Biochemist: The target is a LuxR family two-component transcriptional regulator from Actinomycetes, possibly just one domain: MRSLSPREREVLGLIAEGSSNTAIARQLVVTPGAVEKHTQHIFAKLGLSPDEDQHRRVLATLAYLRS

The starting minibinder has 94 residues: SRREIERALEDLDRRILEFMRVAPLDDPIGDGLQVVASQAVRIKKGLPVDERADRAIRRFLDSLARYFAREPEVRRALRRLRRAYDDLIAAARA

This is the structural model for those sequences.
Amino acid sequence: MRSLSPREREVLGLIAEGSSNTAIARQLVVTPGAVEKHTQHIFAKLGLSPDEDQHRRVLATLAYLRS
Amino acid sequence: SRREIERALEDLDRRILEFMRVAPLDDPIGDGLQVVASQAVRIKKGLPVDERADRAIRRFLDSLARYFAREPEVRRALRRLRRAYDDLIAAARA
Repeated sequence: MRSLSPREREVLGLIAEGSSNTAIARQLVVTPGAVEKHTQHIFAKLGLSPDEDQHRRVLATLAYLRS
Repeated sequence: SRREIERALEDLDRRILEFMRVAPLDDPIGDGLQVVASQAVRIKKGLPVDERADRAIRRFLDSLARYFAREPEVRRALRRLRRAYDDLIAAARA
């Protein structure tokens, strides 16, 4: 959380609200690929394993809940 | 009260993590847990309980209870998760 850029915090907040990458891309007026890139950087900064993509979204949401 | 909500949020966080340690990882379980976690975020922000999400969460937890009926450790974690969720909703509606 503390190391996230303002843009990354914005994306994490939308993930925590349950938004899909497509919905996030539409809201932020960026490509879904850009959202995916932000999402992977967020997961890396939170120390989440790349092998469990769906559970990473849950773990990221819980990290947001704690902040 | 806000204090009860904060305690329930902490308990729910713990019980989600406990359930994830003992349950098999698959997309339907992850999707359902995401809805639970997002309801918690909503309540932390002071927003009203999302009633459609609440119904979906309860159906999800019921389906997990049936799916894991023969897995005692998973059933135990699921009961704690269900109670934590119920406590959060009760605190939010008070």

Where do they meet?

Structural biologist: Mainly where the binder's first two helices cover a helical patch of the target. Target Val58, Leu59, Leu62, Tyr64 and Leu65 offer hydrophobic surface, while its Glu17, Glu52, Gln54, His55, Thr61 and Arg66 supply polar groups. However believable, these structures and binding effects are computed, not measured.

Biochemist: What about leucine in place of the binder's Lys45?

Structural biologist: Lys45, in helix 2, forms a salt bridge with target Glu17 and lies against target Tyr64. The mutation is predicted to be harmless but is not kept. Leucine finds no lasting contact, suggesting that the bridge contributes little.

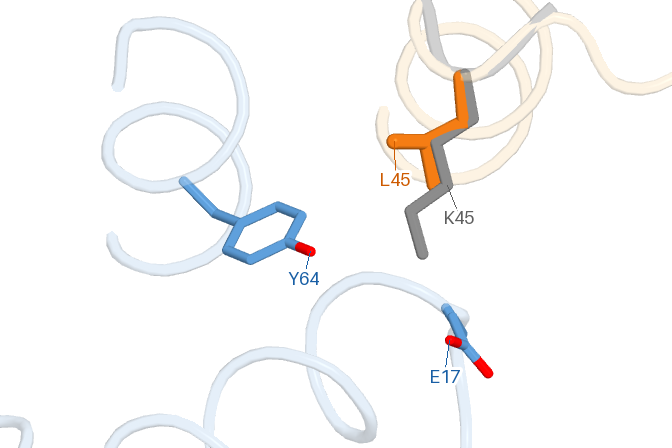
Leucine (orange) in place of Lys45 (gray), with target Glu17 and Tyr64 (blue). Throughout, dashed lines are the polar contacts of just the one model drawn; a bond that most other predictions lack is treated as absent in the text.

Biochemist: And glutamate in place of Met20?

Structural biologist: This helix 1 methionine touches target His55, Val58 and Leu59. The prediction is level, so the parent stays. Glutamate keeps only His55, adding a hydrogen bond that may offset the lost packing.

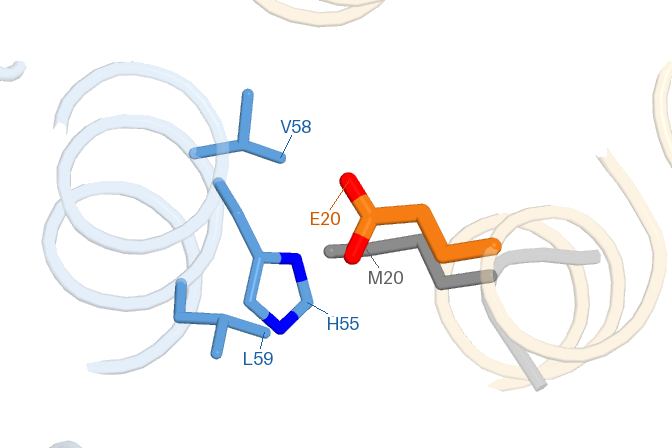
Glutamate in place of Met20, with target His55, Val58 and Leu59.

Biochemist: Isoleucine in place of Leu9, with methionine in place of Lys44?

Structural biologist: Leu9, in helix 1, grazes target Leu65. Lys44, in helix 2, rests on that leucine and hydrogen-bonds to the target backbone at Leu65 and Ser67. No change is expected, and neither mutation is kept. Both new residues meet Leu65, and methionine also reaches target Tyr64, perhaps compensating for the hydrogen bonds.

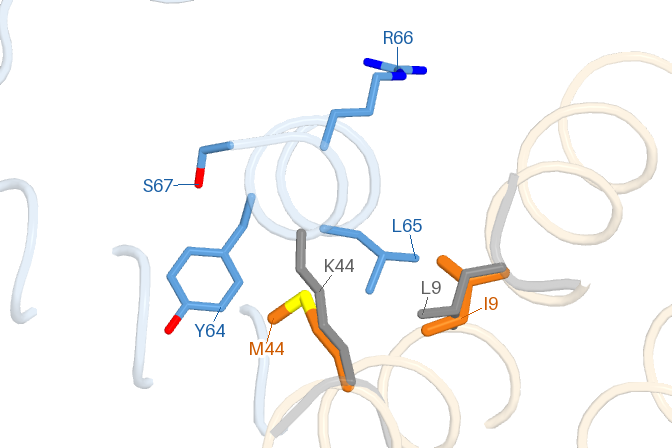
Isoleucine and methionine in place of Leu9 and Lys44, with target Tyr64 and Leu65.

Biochemist: Glutamate in place of Leu9, leucine in place of Asp13, valine in place of Leu25 and alanine in place of Ser38?

Structural biologist: Leu9 brushes target Leu65, Asp13 pairs with target Arg66, and the loop's Leu25 touches target His55. Ser38, in helix 2, hydrogen-bonds to the backbone of target Ala16 and Gly18. This mutant comes out behind in the prediction. Glu9 and Leu13 gain packing, but the salt bridge, the loop's histidine contact and the serine's bonds disappear, which probably costs more.

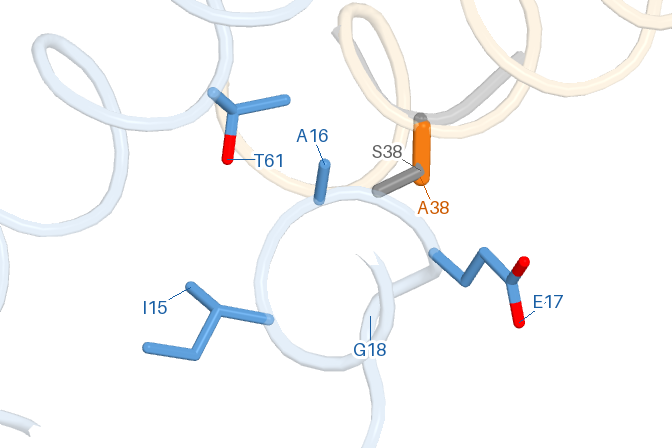
Alanine in place of Ser38, with target Ala16 and Gly18.

Biochemist: How does phenylalanine in place of Leu33 fare?

Structural biologist: Leu33, in helix 2, sits against target Val58. The mutant is a predicted gain and becomes the parent. The ring may cover that valine more fully, although binder Gln34 loses its hydrogen bond to the valine's backbone.

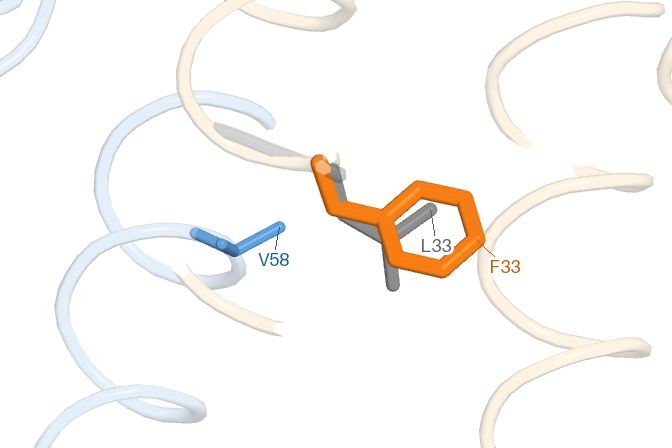
Phenylalanine in place of Leu33, with target Val58.

Biochemist: Phenylalanine in place of Leu9, arginine in place of Leu17, tryptophan in place of Met20 and isoleucine in place of Ala40?

Structural biologist: Ala40 and, faintly, Leu9 touch target Leu65; Leu17 meets target Leu62, and Met20 target His55 and Leu59. The set is expected to hurt badly. No reliable binding arrangement emerges, possibly because bulk and charge disrupt a close hydrophobic fit.

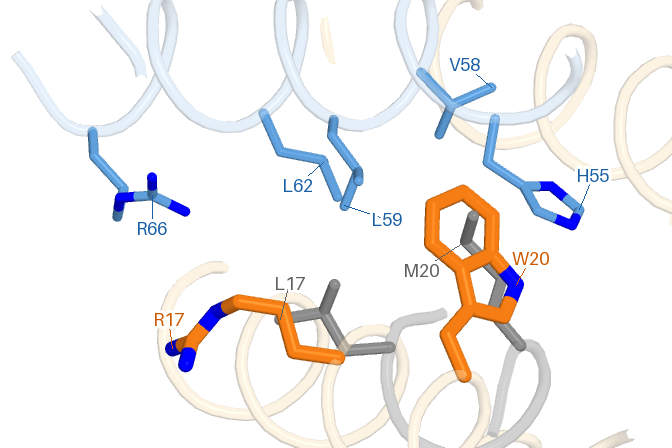
Arginine and tryptophan in place of Leu17 and Met20, with target His55, Leu59 and Leu62.

Biochemist: What of asparagine in place of Lys44?

Structural biologist: The lysine still bonds to the backbone of target Leu65 and Ser67. The swap is predicted to be harmless, and the parent stands. Asparagine touches Leu65 without those bonds, so they seem dispensable, as does binder Ala40's contact there, which also goes.

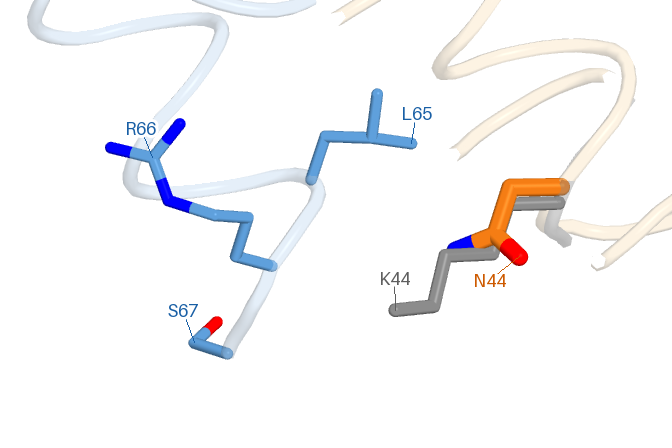
Asparagine in place of Lys44, with target Leu65 and Ser67.

Biochemist: Isoleucine in place of Leu25, aspartate in place of Gln34, arginine in place of Lys44 and asparagine in place of Lys45?

Structural biologist: Gln34, in helix 2, hydrogen-bonds to target Thr61 and the backbone of target Ile15. Leu25 meets target His55, and the lysines reach target Glu17, Tyr64, Leu65 and Ser67. The predicted loss is large, leaving no dependable model of the complex. Aspartate may be too short to make glutamine's bonds, but the other mutations could contribute.

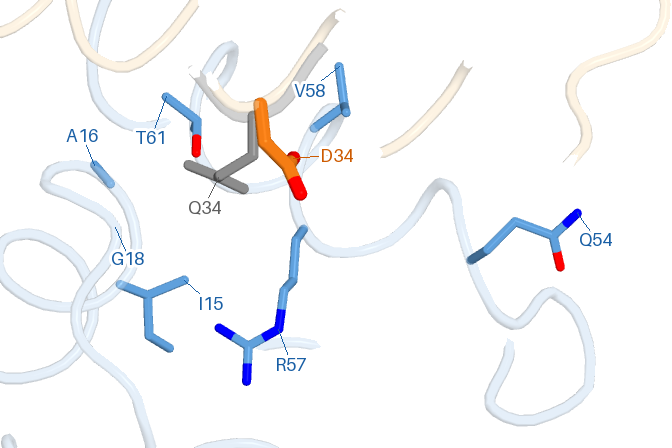
Aspartate in place of Gln34, with target Ile15 and Thr61.

Biochemist: And lysine in place of Gln34, alone?

Structural biologist: That replaces the same link between target Ile15 and Thr61, and is predicted to be very harmful. The binder can no longer be placed with confidence. Glutamine's amide both donates and accepts hydrogen bonds, whereas charged lysine only donates, which probably suits this spot poorly.

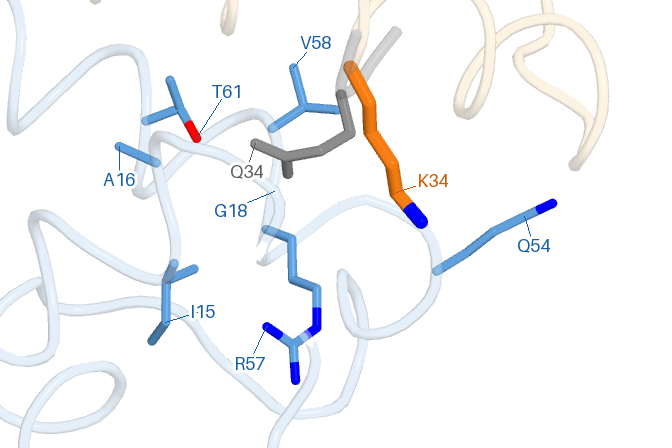
Lysine in place of Gln34, with target Ile15 and Thr61.

Biochemist: Arginine in place of Leu9, alanine in place of Gln34, valine in place of Ala40 and histidine in place of Lys45?

Structural biologist: Leu9 and Ala40 adjoin target Leu65, Gln34 links target Ile15 and Thr61, and Lys45 meets target Glu17 and Tyr64. The mutant falls far behind in the prediction, its position uncertain. Losing the amide is a likely cause, though not isolated here.

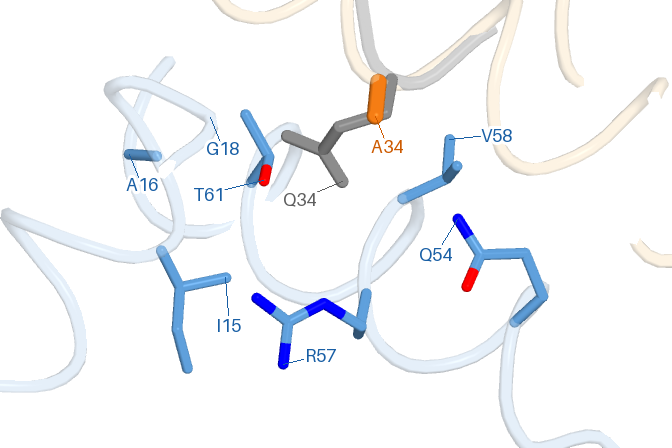
Alanine in place of Gln34, overlaid on the parent's pose, with target Ile15 and Thr61.

Biochemist: Alanine in place of Asp13, valine in place of Leu25, phenylalanine in place of Ala37 and arginine in place of Lys44?

Structural biologist: Those residues contact target Arg66, His55, Thr61 and Leu65, respectively. Together the mutations are expected to hurt severely, and no trustworthy fit results. A ring may lack room where alanine sat, and the missing salt bridge could also matter.

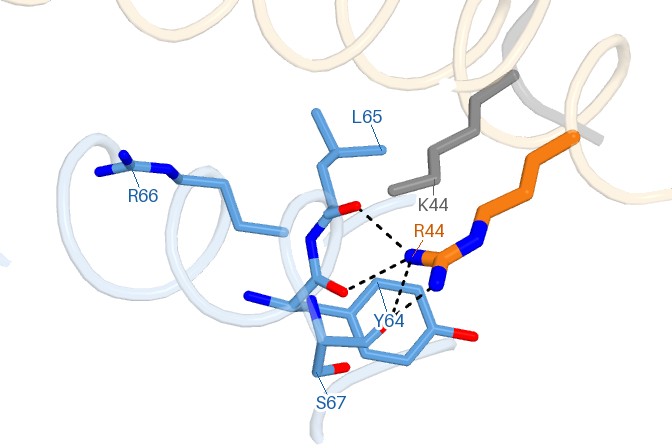
Arginine in place of Lys44, with target Tyr64, Leu65 and Ser67.

Biochemist: What does leucine in place of Ser38 do?

Structural biologist: Serine nestles against target Glu17, bonding to the backbone on either side. The mutation brings a large predicted loss, with no convincing placement. Leucine has no hydroxyl and is probably too bulky so near the target backbone.

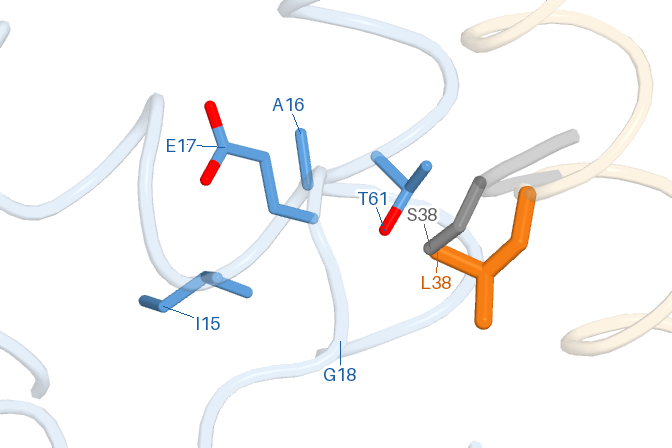
Leucine in place of Ser38, with target Ala16, Glu17 and Gly18.

Biochemist: Asparagine in place of both Asp26 and Lys44?

Structural biologist: Asp26, in the loop, has no stable partner; Lys44 holds target Leu65 and Ser67. The pair is predicted to be helpful and is carried forward. Contacts don't explain it: Asn26 makes none that persist, Asn44 just touches Leu65, and binder Ala40 and Lys45 lose packing. Since Asn44 alone is neutral, removing Asp26's charge probably matters, by itself or in combination.

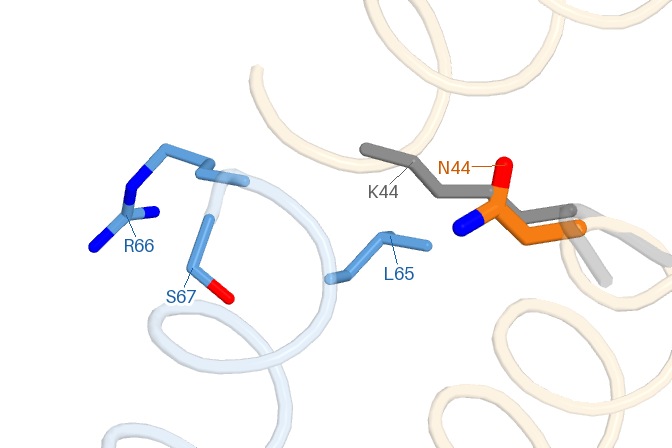
Asparagine in place of Lys44, with target Leu65, Arg66 and Ser67.

Biochemist: Proline in place of Asp27, threonine in place of Gly30, glutamine in place of Asp31 and lysine in place of the binder's Tyr67?

Structural biologist: Early in helix 2, Asp27 lies near target Glu52, Gly30 skims target Gln54 and Val58, and Asp31 hydrogen-bonds to that glutamine. Tyr67, in helix 3, has no regular contact. This mutant comes out ahead in the prediction and becomes the parent. Thr30 meets target Gln54 and His55, and binder Gln34 gains a bond to Gln54, which Gln31 only brushes. Pro27 and Lys67 stay clear. Less repulsion from Glu52 and added packing may both contribute.

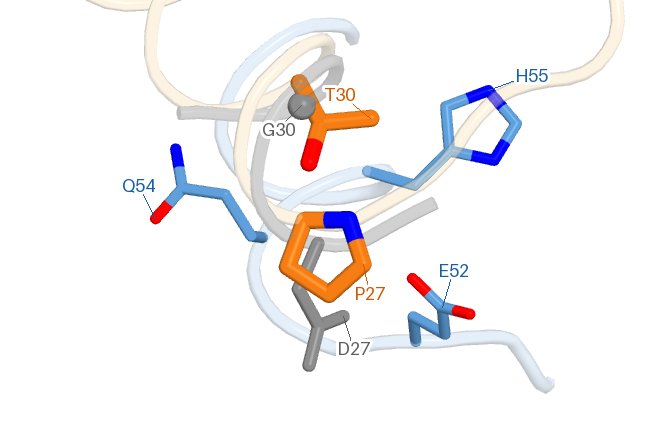
Proline and threonine in place of Asp27 and Gly30, with target Glu52, Gln54 and His55.

Biochemist: Arginine in place of Gln31, with proline in place of Lys45?

Structural biologist: Gln31 lightly touches target Gln54, and Lys45 pairs with target Glu17. A heavy loss is predicted, so the parent stays. The binder shifts, losing packing against target Leu62 and Leu65 while gaining some elsewhere. Arg31 grazes target Gly18, and Pro45 has no steady partner. Because leucine is tolerated at position 45, helix distortion by proline seems likelier than the lost bridge, though arginine may share the blame.

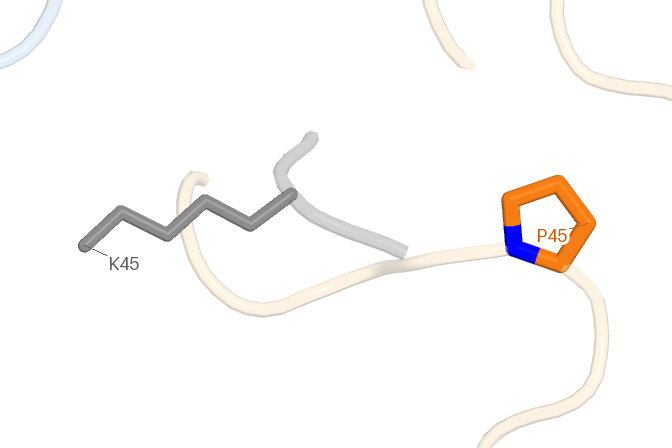
Proline in place of Lys45, with the parent overlaid on the mutant's pose.

Biochemist: Arginine in place of both Glu10 and Pro28, serine in place of Thr30 and isoleucine in place of Phe33?

Structural biologist: Glu10 and Pro28 lack lasting contacts; Thr30 touches target Gln54 and His55, and Phe33 target Val58. These mutations are expected to help, and all are kept. Ser30 retains Gln54, Ile33 retains Val58, and neither arginine engages. Binder Pro27 now meets target Glu52 and Gln31 bonds to target Gln54, while binder Leu9 and Leu25 lose contacts. Better seating of helix 2 or added positive charge could be responsible.

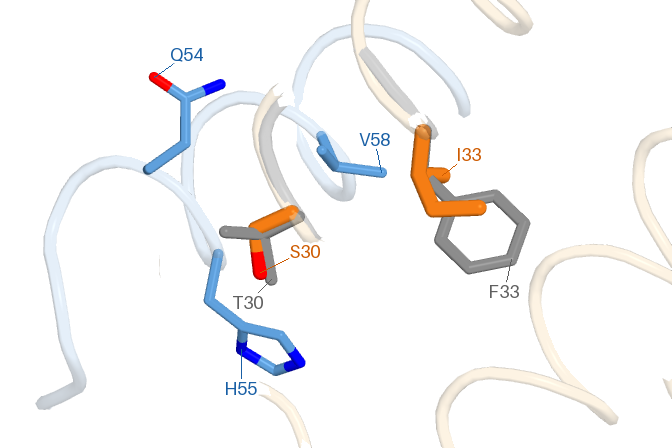
Serine and isoleucine in place of Thr30 and Phe33, with target Gln54, His55 and Val58.

Biochemist: Which design is best overall?

Structural biologist: That mutant, which has a confidently modelled interface and comes out far ahead of the start in the prediction: SRREIERALRDLDRRILEFMRVAPLNPRISQGIQVVASQAVRINKGLPVDERADRAIRRFLDSLARKFAREPEVRRALRRLRRAYDDLIAAARA

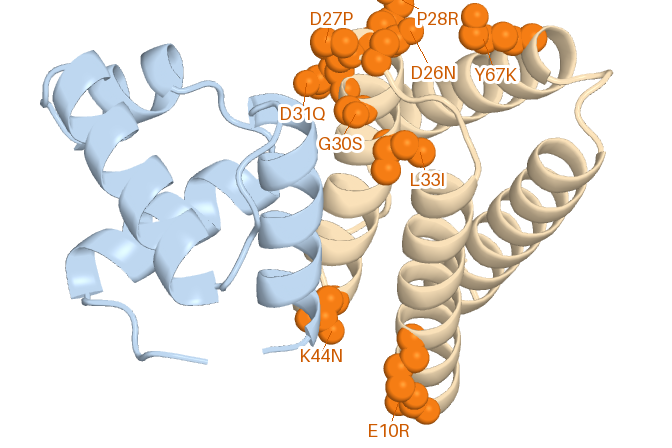
The final complex, with the target pale blue, the binder pale orange and side chains that differ from the start as orange spheres.

Biochemist: So what does this target want from a binder?

Structural biologist: The predictions favor two polar anchors on helix 2: glutamine at 34, bonding to target Ile15, Gln54 and Thr61, and a small serine at 38 against the backbone of target Ala16 and Gly18. Binder position 33 suits a hydrophobic residue over target Val58, either phenylalanine or, alongside other mutations, isoleucine.

The best design also keeps Ile16, Leu17, Met20 and Val41 on the hydrophobic patch, a small Ala37 against target Thr61, and Asp13 paired with target Arg66, though their individual importance is unproven. Less negative charge around binder positions 26 to 31 appears favorable, while 20, 44 and 45 tolerate some variation.

The predictions argue against replacing Gln34 or enlarging Ser38. Less certainly, since those mutations come in groups, they disfavor bulk at 37, crowding the hydrophobic face and proline late in helix 2.